A phenylalanine sits on a loop of the RsbRD N-terminal domain-containing protein, an RsbT co-antagonist from Sphingobacterium, and its ring marks one end of the site targeted here. The other end is a stretch of helix. The binder is an 81-residue minibinder that meets both with its first two helices.

Target: MGLSFKKDVLMNWIEEIGKFLRIWTEGHDAFTEPTDPAVFEDAYEKFFEKSRTYFLNLSENELSAYLKTDLQIQQLHPLALTLLFDGLNATDGNQENLLRKAKFILNLAMAETASFAFQDYQYLAMIDNKLKSL

Starting binder: QIERPIEVYLEIRSEFERIIAEWRAAGLRETEDYKEIREEMREYLREYTDAAERGDPEALEELVEEAEELVRRARRLLRLR

Structure prediction before any mutation:
């Protein structure tokens, strides 16, 4: 059950959260009918075993510590996108909080993996554009 | 250089969002025209992203013209309703 088990569990996790995120990355809810907020609440519980409120209440230092100690590097990008799409959908006054956290994690994920995909720059620009309008 | 295509993408996306808001405000979100226009805008943004990713300036230029046509069509249909 050593590295092989951990690798298999992580790969299944990546596949499952990837299916969830495809709703927005390939389903293109860009011109979104509002998504049921329970969708994101369920995602945080299912994939990260934390409530949405848990993430909302993290300070910058606490977020950094959580990312370093509780997650594998491969989980950073999916968390960033979950917070991004939650934030883009949000109407409950948490939009700025979610988007700032998504930006922080996305930048970290890109740096830690040395992966600089065009779509991630597109996401960063979308975040910046939305934050300016708030 | 990726900043210019991203800037154009955001401008087009912003225009599409304004149009969709106009259709919703007119009470037309259950119409087939609304559903078709929304889907076309969605697919357009995907195509633009794909062209920008592969660095295809001719495709991007053609896509800008397509966005203008889509905007004009969506606004014309709104006025006819």
């Amino acid at each position: 059950m050593g590295l092989s088990f951990k690798k298999d569990v992580l790969m299944n996790w990546i596949e499952e959260i990837g299916k969830f995120l495809r709703i927005w990355t390939e389903g293109h809810d860009a011109f979104t009918e509002p998504t049921d907020p329970a969708v994101f609440e369920d995602a945080y519980e299912k994939f990260f075993e934390k409530s949405r409120t848990y993430f909302l209440n993290l300070s910058e230092n606490e977020l950094s510590a959580y990312l370093k100690t509780d997650l594998q590097i491969q989980q950073l990008h999916p968390l960033a996108l979950t917070l991004l799409f939650d934030g883009l959908n949000a109407t409950d006054g948490n939009q700025e909080n979610l988007l700032r956290k998504a930006k922080f994690i996305l930048n970290l994920a890109m740096a830690e993996t040395a992966s600089f995909a065009f779509q991630d720059y597109q996401y960063l620009a979308m975040i910046d554009n939305k934050l300016k309008s708030l | 250089q990726i900043e210019r295509p991203i800037e154009v993408y955001l401008e087009i996306r912003s225009e599409f969002e304004r149009i969709i808001a106009e259709w919703r405000a007119a009470g037309l979100r259950e119409t087939e025209d609304y559903k078709e226009i929304r889907e076309e805008m969605r697919e357009y943004l995907r195509e633009y992203t794909d062209a920008a990713e592969r660095g295809d300036p001719e495709a991007l230029e053609e896509l800008v013209e397509e966005a203008e046509e889509l905007v004009r069509r969506a606004r014309r249909l709104l006025r006819l309703r």

That phenylalanine is the target's F31, and the helical stretch includes its F118, Y121, Q122, A125 and M126. None of these binders has been made or tested, so every structure and outcome is computed. Each step adds mutations to the template, the best design so far, and is compared with it. Mutations are always in the binder.

What does E17K, a charge reversal in helix 1, do?

Prediction: It is expected to strengthen binding. The glutamate lay against the target's F31, while the lysine rests on the neighboring A30. A positive charge may suit a loop carrying the acidic D29 and E33, although the lysine forms no salt bridge. This design becomes the template.

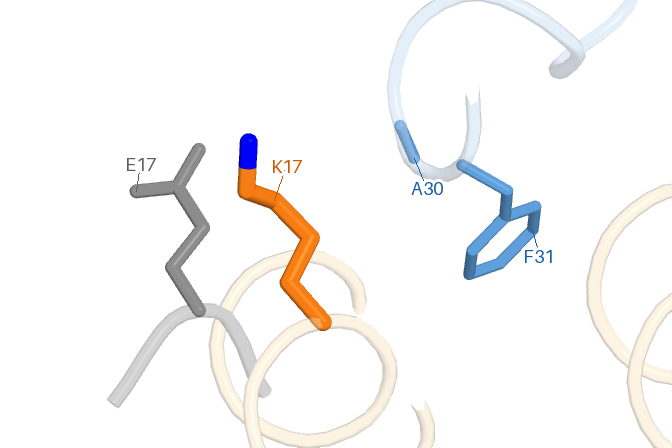
E17K beside the target's A30 and F31, with the old side chain in gray, the new one in orange and target residues in blue. Here and below, any dashes link polar atoms that lie close in one sampled model; some don't hold up in repeat predictions, and the text doesn't count them.

How about R13L, a turn earlier in the same helix?

Prediction: This variant is expected to be a far weaker binder. The arginine formed a salt bridge with the target's D29 and touched A30 and M126, spanning loop and helix. Leucine only grazes A30, probably because it lacks both the reach and the charge. R13 stays.

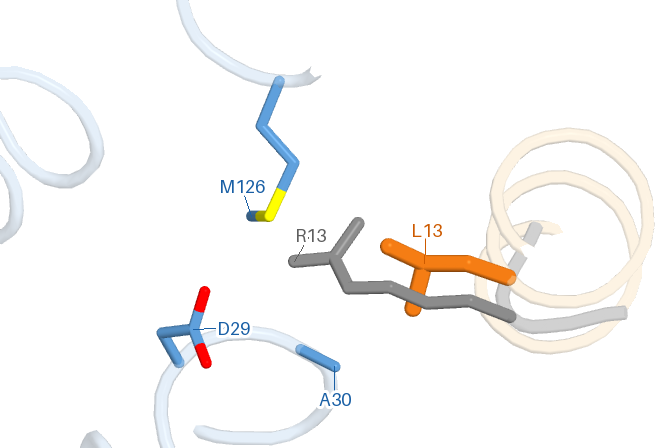
R13L with the target's D29, A30 and M126.

What happens with I2M/I6S/L10F, near the binder's N-terminus?

Prediction: Binding is predicted to weaken sharply. The isoleucines covered the target's F118 and Y121, and the leucine met A125. Serine offers aromatic rings little, and phenylalanine may be too bulky, but the variant cannot be placed reliably enough to check either idea. It is dropped.

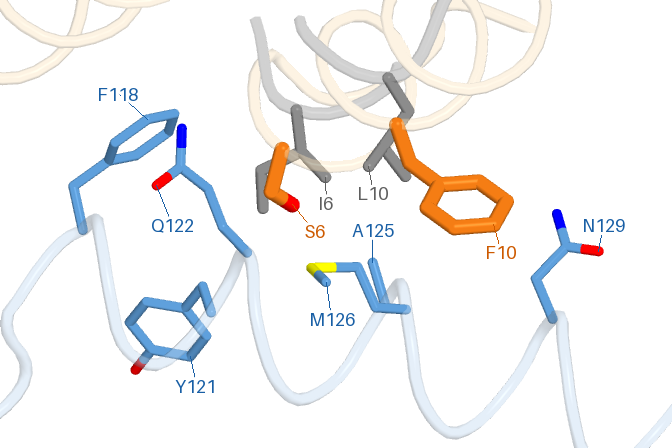
I6S and L10F with the target's F118, Y121, Q122, A125, M126 and N129.

Where does L10A/K17F/I20M, all along helix 1, lead?

Prediction: It leads to a design expected to bind much more weakly. The alanine keeps the target's A125 and adds M126 and N129. The new phenylalanine meets F31 instead of A30, while position 20 moves from F31 to T32. Giving up the positive charge or the isoleucine's fit could be costly, but neither is isolated. The template stands.

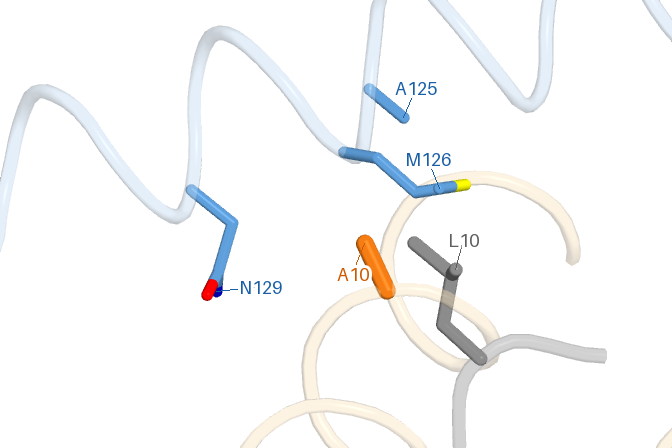
L10A with the target's A125, M126 and N129.

What about L10A/K17Q/R29K/R42K?

Prediction: The set is predicted to weaken binding greatly and is discarded. The binder's A10 and Q17 still touch the target's A125 and A30, and its K29 keeps the salt bridge to E33. The clearest loss is in helix 2, where R42 hydrogen-bonded to the target's E26 backbone and lay along G27, H28 and F31. Lysine, with fewer hydrogen-bond donors, retains only F31, though the other mutations may share the blame.

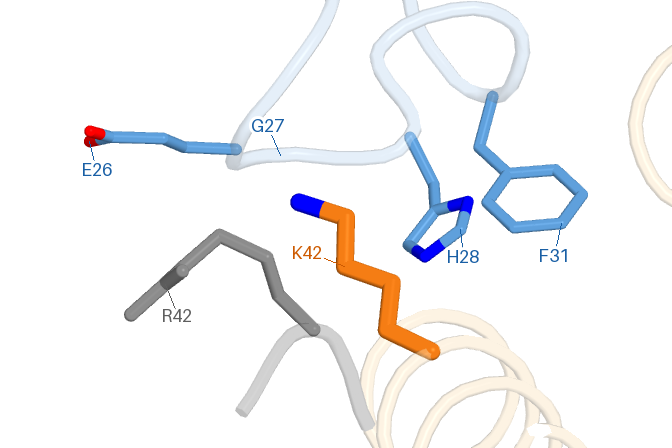
R42K with the target's E26, G27, H28 and F31.

How does Y9F/F16M/A52G, spread over helices 1 and 2, fare?

Prediction: The result is expected to be a stronger binder. Without its hydroxyl, the ring at position 9 keeps the target's Q122 and also reaches M126, a suitably nonpolar partner. Methionine takes over the contact with F31, while glycine nearly loses the one alanine made with F118. No mutation can be credited alone, and all three enter the template.

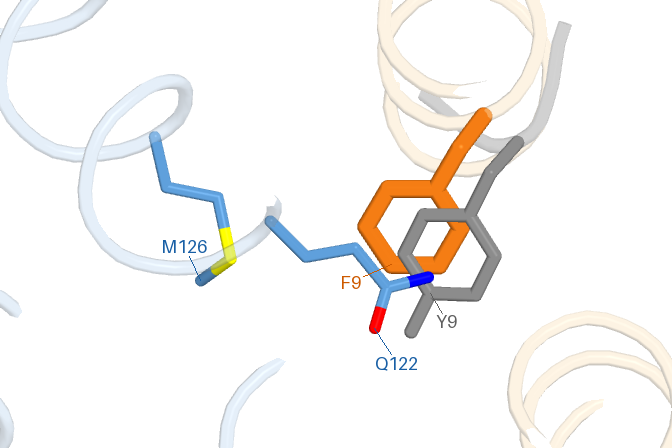
Y9F with the target's Q122 and M126.

What does I6A do by itself?

Prediction: It is predicted to weaken binding. Alanine touches the same target residues as isoleucine, F118, Y121 and Q122, but with less surface. Farther away, the binder's R13 and R24 lose their salt bridges to the target's D29 and E33, which suggests a shift in how the helix sits. The template keeps I6.

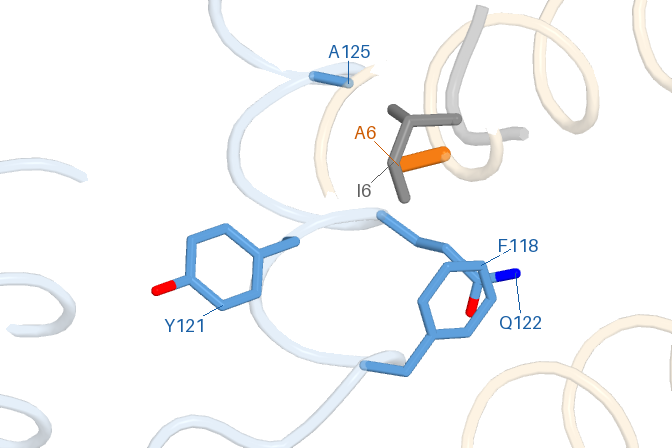
I6A with the target's F118, Y121, Q122 and A125.

And L10A by itself?

Prediction: Here a much weaker binder is expected. Leucine lay against the target's A125 and M126, whereas alanine merely brushes N129, and the binder's R42 slips off E26 and G27. In this template, the shorter side chain seems to leave a gap. The mutation is not kept.

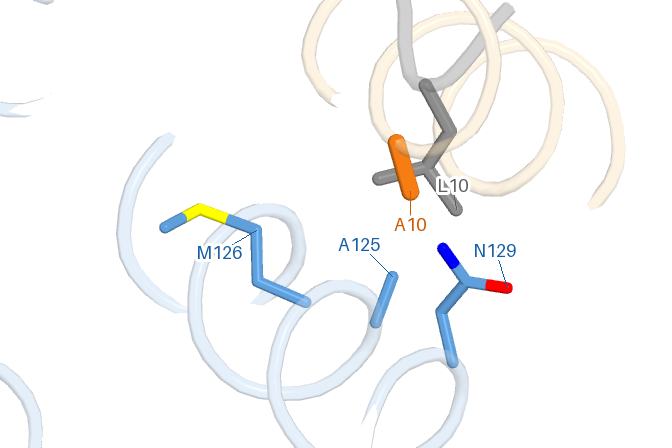
L10A with the target's A125, M126 and N129.

What comes of L10A/I20L/L45Y/G52A?

Prediction: A large drop in binding is expected. Besides shortening position 10, the set alters I20 and L45, which both touch the target's F31, and restores a methyl near F118. Tyrosine might crowd F31, but no dependable model of the complex emerges to show it. Nothing carries forward.

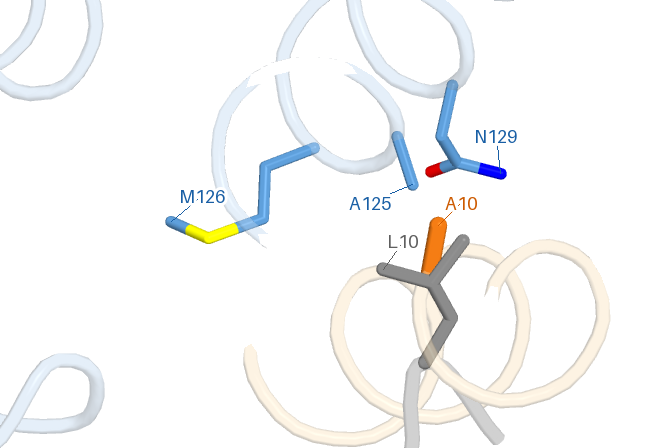
L10A with the target's A125, M126 and N129.

What if both alanines come with a loop mutation, as I6A/L10A/E30G?

Prediction: This combination is predicted to strengthen binding, and it becomes the template. A6 touches the target's F118, Y121 and Q122, and A10 now holds A125 and M126, as the larger residues did. The binder's position 30 has no lasting target contact before or after.

Each alanine was unfavorable alone. Perhaps shortening both lets helix 1 settle evenly against the target, or perhaps the glycine helps by changing the loop's flexibility or charge. The contacts do not distinguish these explanations.

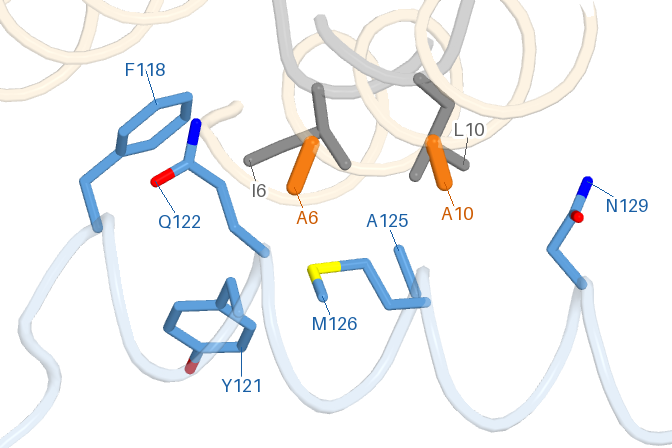
I6A and L10A with the target's F118, Y121, Q122, A125, M126 and N129.

What is the effect of A6Q/E7K/A10L/G52H?

Prediction: Binding is expected to weaken substantially, and the set is left behind. The alanines sat against the target's helix, with E7 at the fringe of A125 and G52 at the fringe of F118. Larger residues at positions 6, 10 and 52 could obstruct a close approach, but the variant's placement is too uncertain to tell.

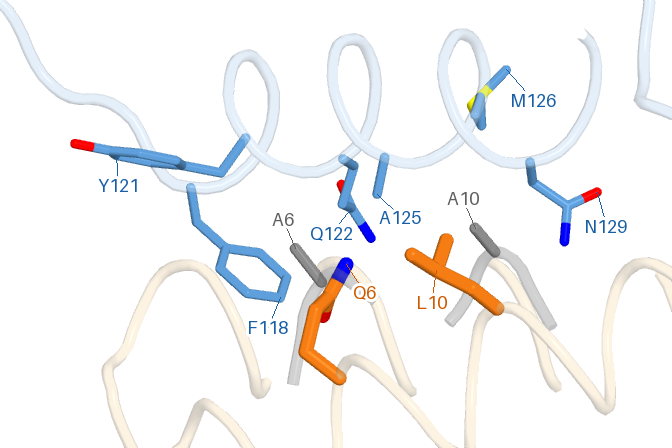
A6Q and A10L, laid onto the earlier design's pose, with the target's F118, Y121, Q122, A125, M126 and N129.

How does the binder respond to K17H/R38I/Y48T/E53M?

Prediction: It is expected to become a far weaker binder. In the template, K17 and R38 hydrogen-bond to the backbone of the target's A30 and F31, R38 forms a salt bridge with D29, and Y48 and E53 flank F118. The mutations remove positive charge at one end of the site and a ring at the other. With no trustworthy bound structure, the cause stays open. The template is unchanged.

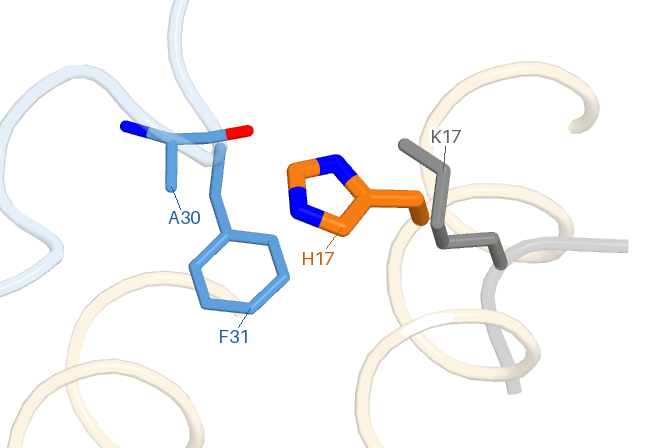
K17H with the target's A30 and F31.

What follows from I12Q/W23L/R29K/L45V?

Prediction: Stronger binding is predicted, and this design takes over as the template. The smaller valine still touches the target's F31, and the lysine preserves the salt bridge to E33. Positions 12 and 23 have no consistent target contact either way. Elsewhere, the binder's T49 reaches the target's Q119 and its E53 hydrogen-bonds to the F118 backbone, while I2 leaves F118 and Y121. The binder may have settled differently, but no single mutation explains the gain.

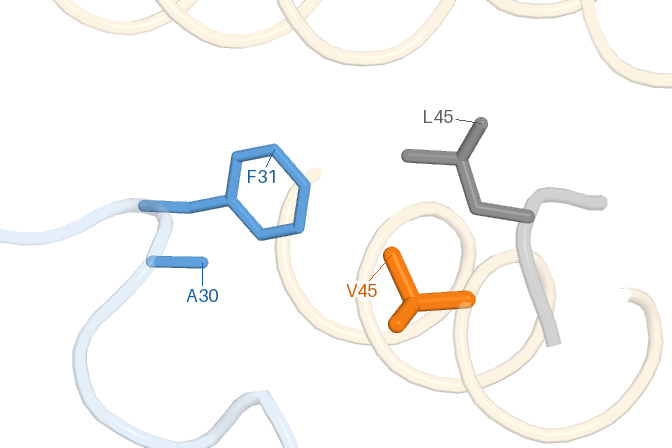
L45V with the target's A30 and F31.

What does A10T, in helix 1, change?

Prediction: It is predicted to weaken binding markedly. Threonine keeps the target's A125 and M126 and adds N129, but the binder's F9 loses M126 and its R24 lets go of T32. A branched, polar side chain may sit poorly on this nonpolar spot and nudge the helix. A10 remains.

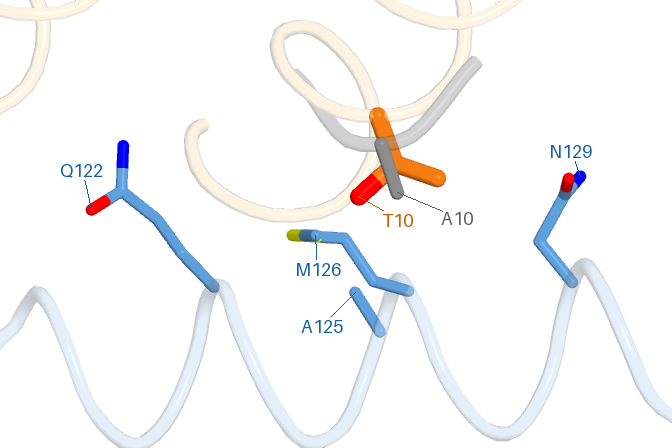
A10T with the target's Q122, A125, M126 and N129.

Where does E7K/S14L/K17L leave the design?

Prediction: It leaves a binder expected to be much weaker. Position 7 stays marginal to the target's A125. L14 touches M126 and N129, where serine only skimmed N129, and position 17 trades F31 for A30. The binder's F9 loses M126, and its R24 loses a hydrogen bond to the F31 backbone, so the added hydrophobic contact may displace more useful ones. The set is rejected.

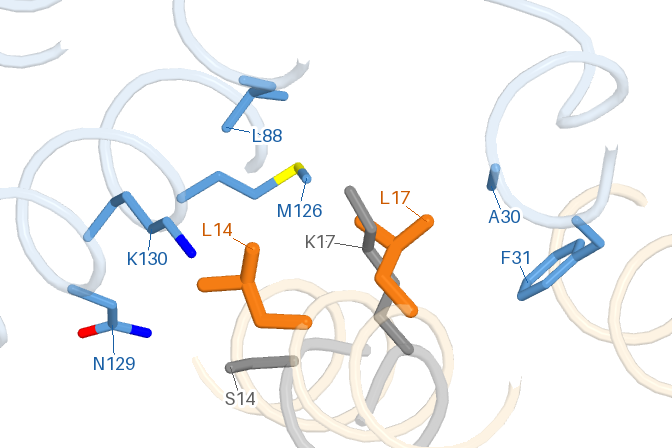
K17L and S14L with the target's A30, F31, L88, M126, N129 and K130.

What about R13K/Y34W/R38K/R42Q, across helices 1 and 2?

Prediction: These mutations are predicted to weaken binding severely and are not retained. R13 touched the target's M126, R38 lay against F31, and R42 met H28 and F31, while Y34 was barely within reach of F31. Arginine's long, flat-tipped side chain may matter beyond its charge, but the variant yields no convincing complex, and the tryptophan could also contribute.

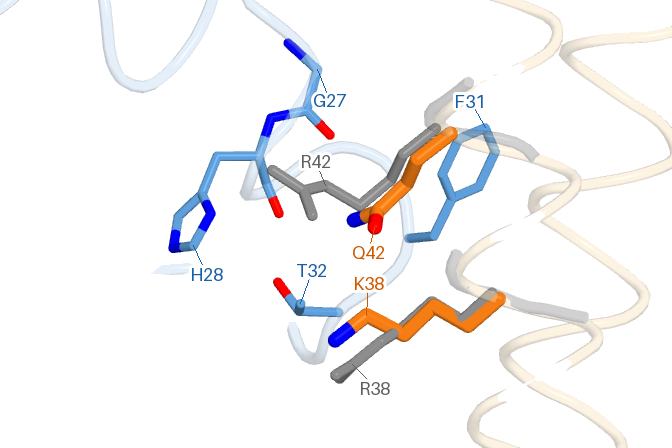
R42Q and R38K, laid onto the earlier design's pose, with the target's G27, H28, F31 and T32.

What does R46K do in helix 2?

Prediction: Binding is expected to stay about the same. The arginine only grazed the target's E26, and the lysine makes no persistent contact. A swap that conserves charge at the rim probably has little to disturb. The template keeps R46.

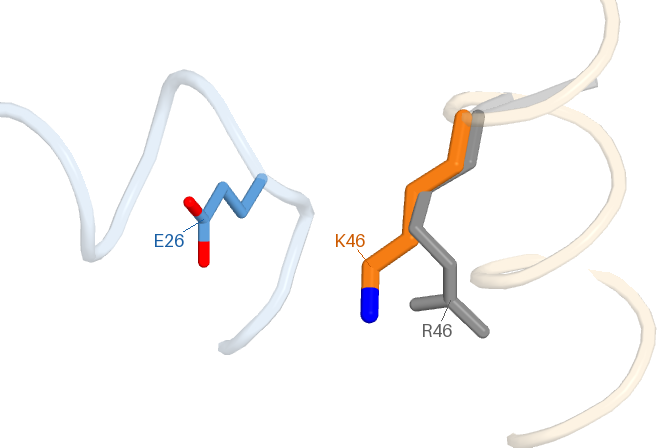
R46K with the target's E26.

The best design overall is the one produced by I12Q/W23L/R29K/L45V, which also carries E17K, Y9F/F16M/A52G and I6A/L10A/E30G. It is expected to be a far stronger binder than the starting design, and its interface is modelled with confidence.

Final binder: QIERPAEVFAEQRSEMKRIIAELRAAGLKGTEDYKEIREEMREYVREYTDAGERGDPEALEELVEEAEELVRRARRLLRLR

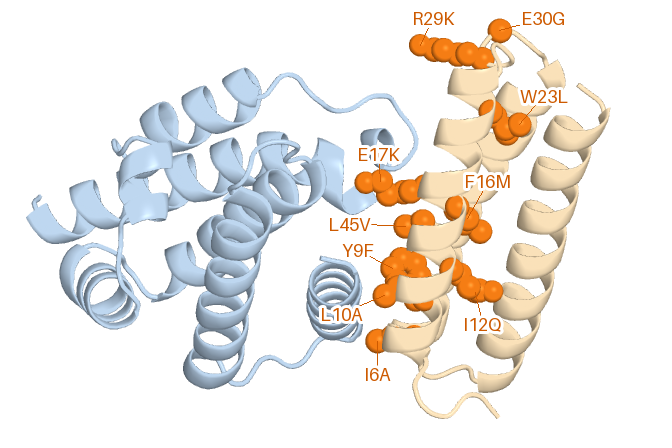
The final complex, with the target in pale blue, the binder in pale orange and side chains that differ from the start as orange spheres.

What this target wants, according to the predictions, starts with an enclosure for F31. The binder builds it from the nonpolar M16, I20, M41 and V45, together with the long side chains of K17, R38 and R42. Positive charge is favored around this acidic loop: lysine over glutamate at position 17, arginine or lysine at 29 to pair with the target's E33, and R24 to hydrogen-bond to the backbone of F31 and T32.

Against the target's helix, the predictions favor a close nonpolar face. The binder's A6 meets F118, Y121 and Q122, its A10 meets A125 and M126, and its F9 and R13 also cover M126. From helix 2, P5's neighbor at the interface, Y48, supplies a ring against the target's F118, while T49 and E53 hydrogen-bond to Q122 and the nearby backbone.

The predictions argue against leucine at position 13, threonine at 10, and shrinking just one of positions 6 and 10, since those alanines were favored only together and alongside E30G. Replacing K17, R38 or R42 also looks risky, although that evidence comes entirely from combined mutations.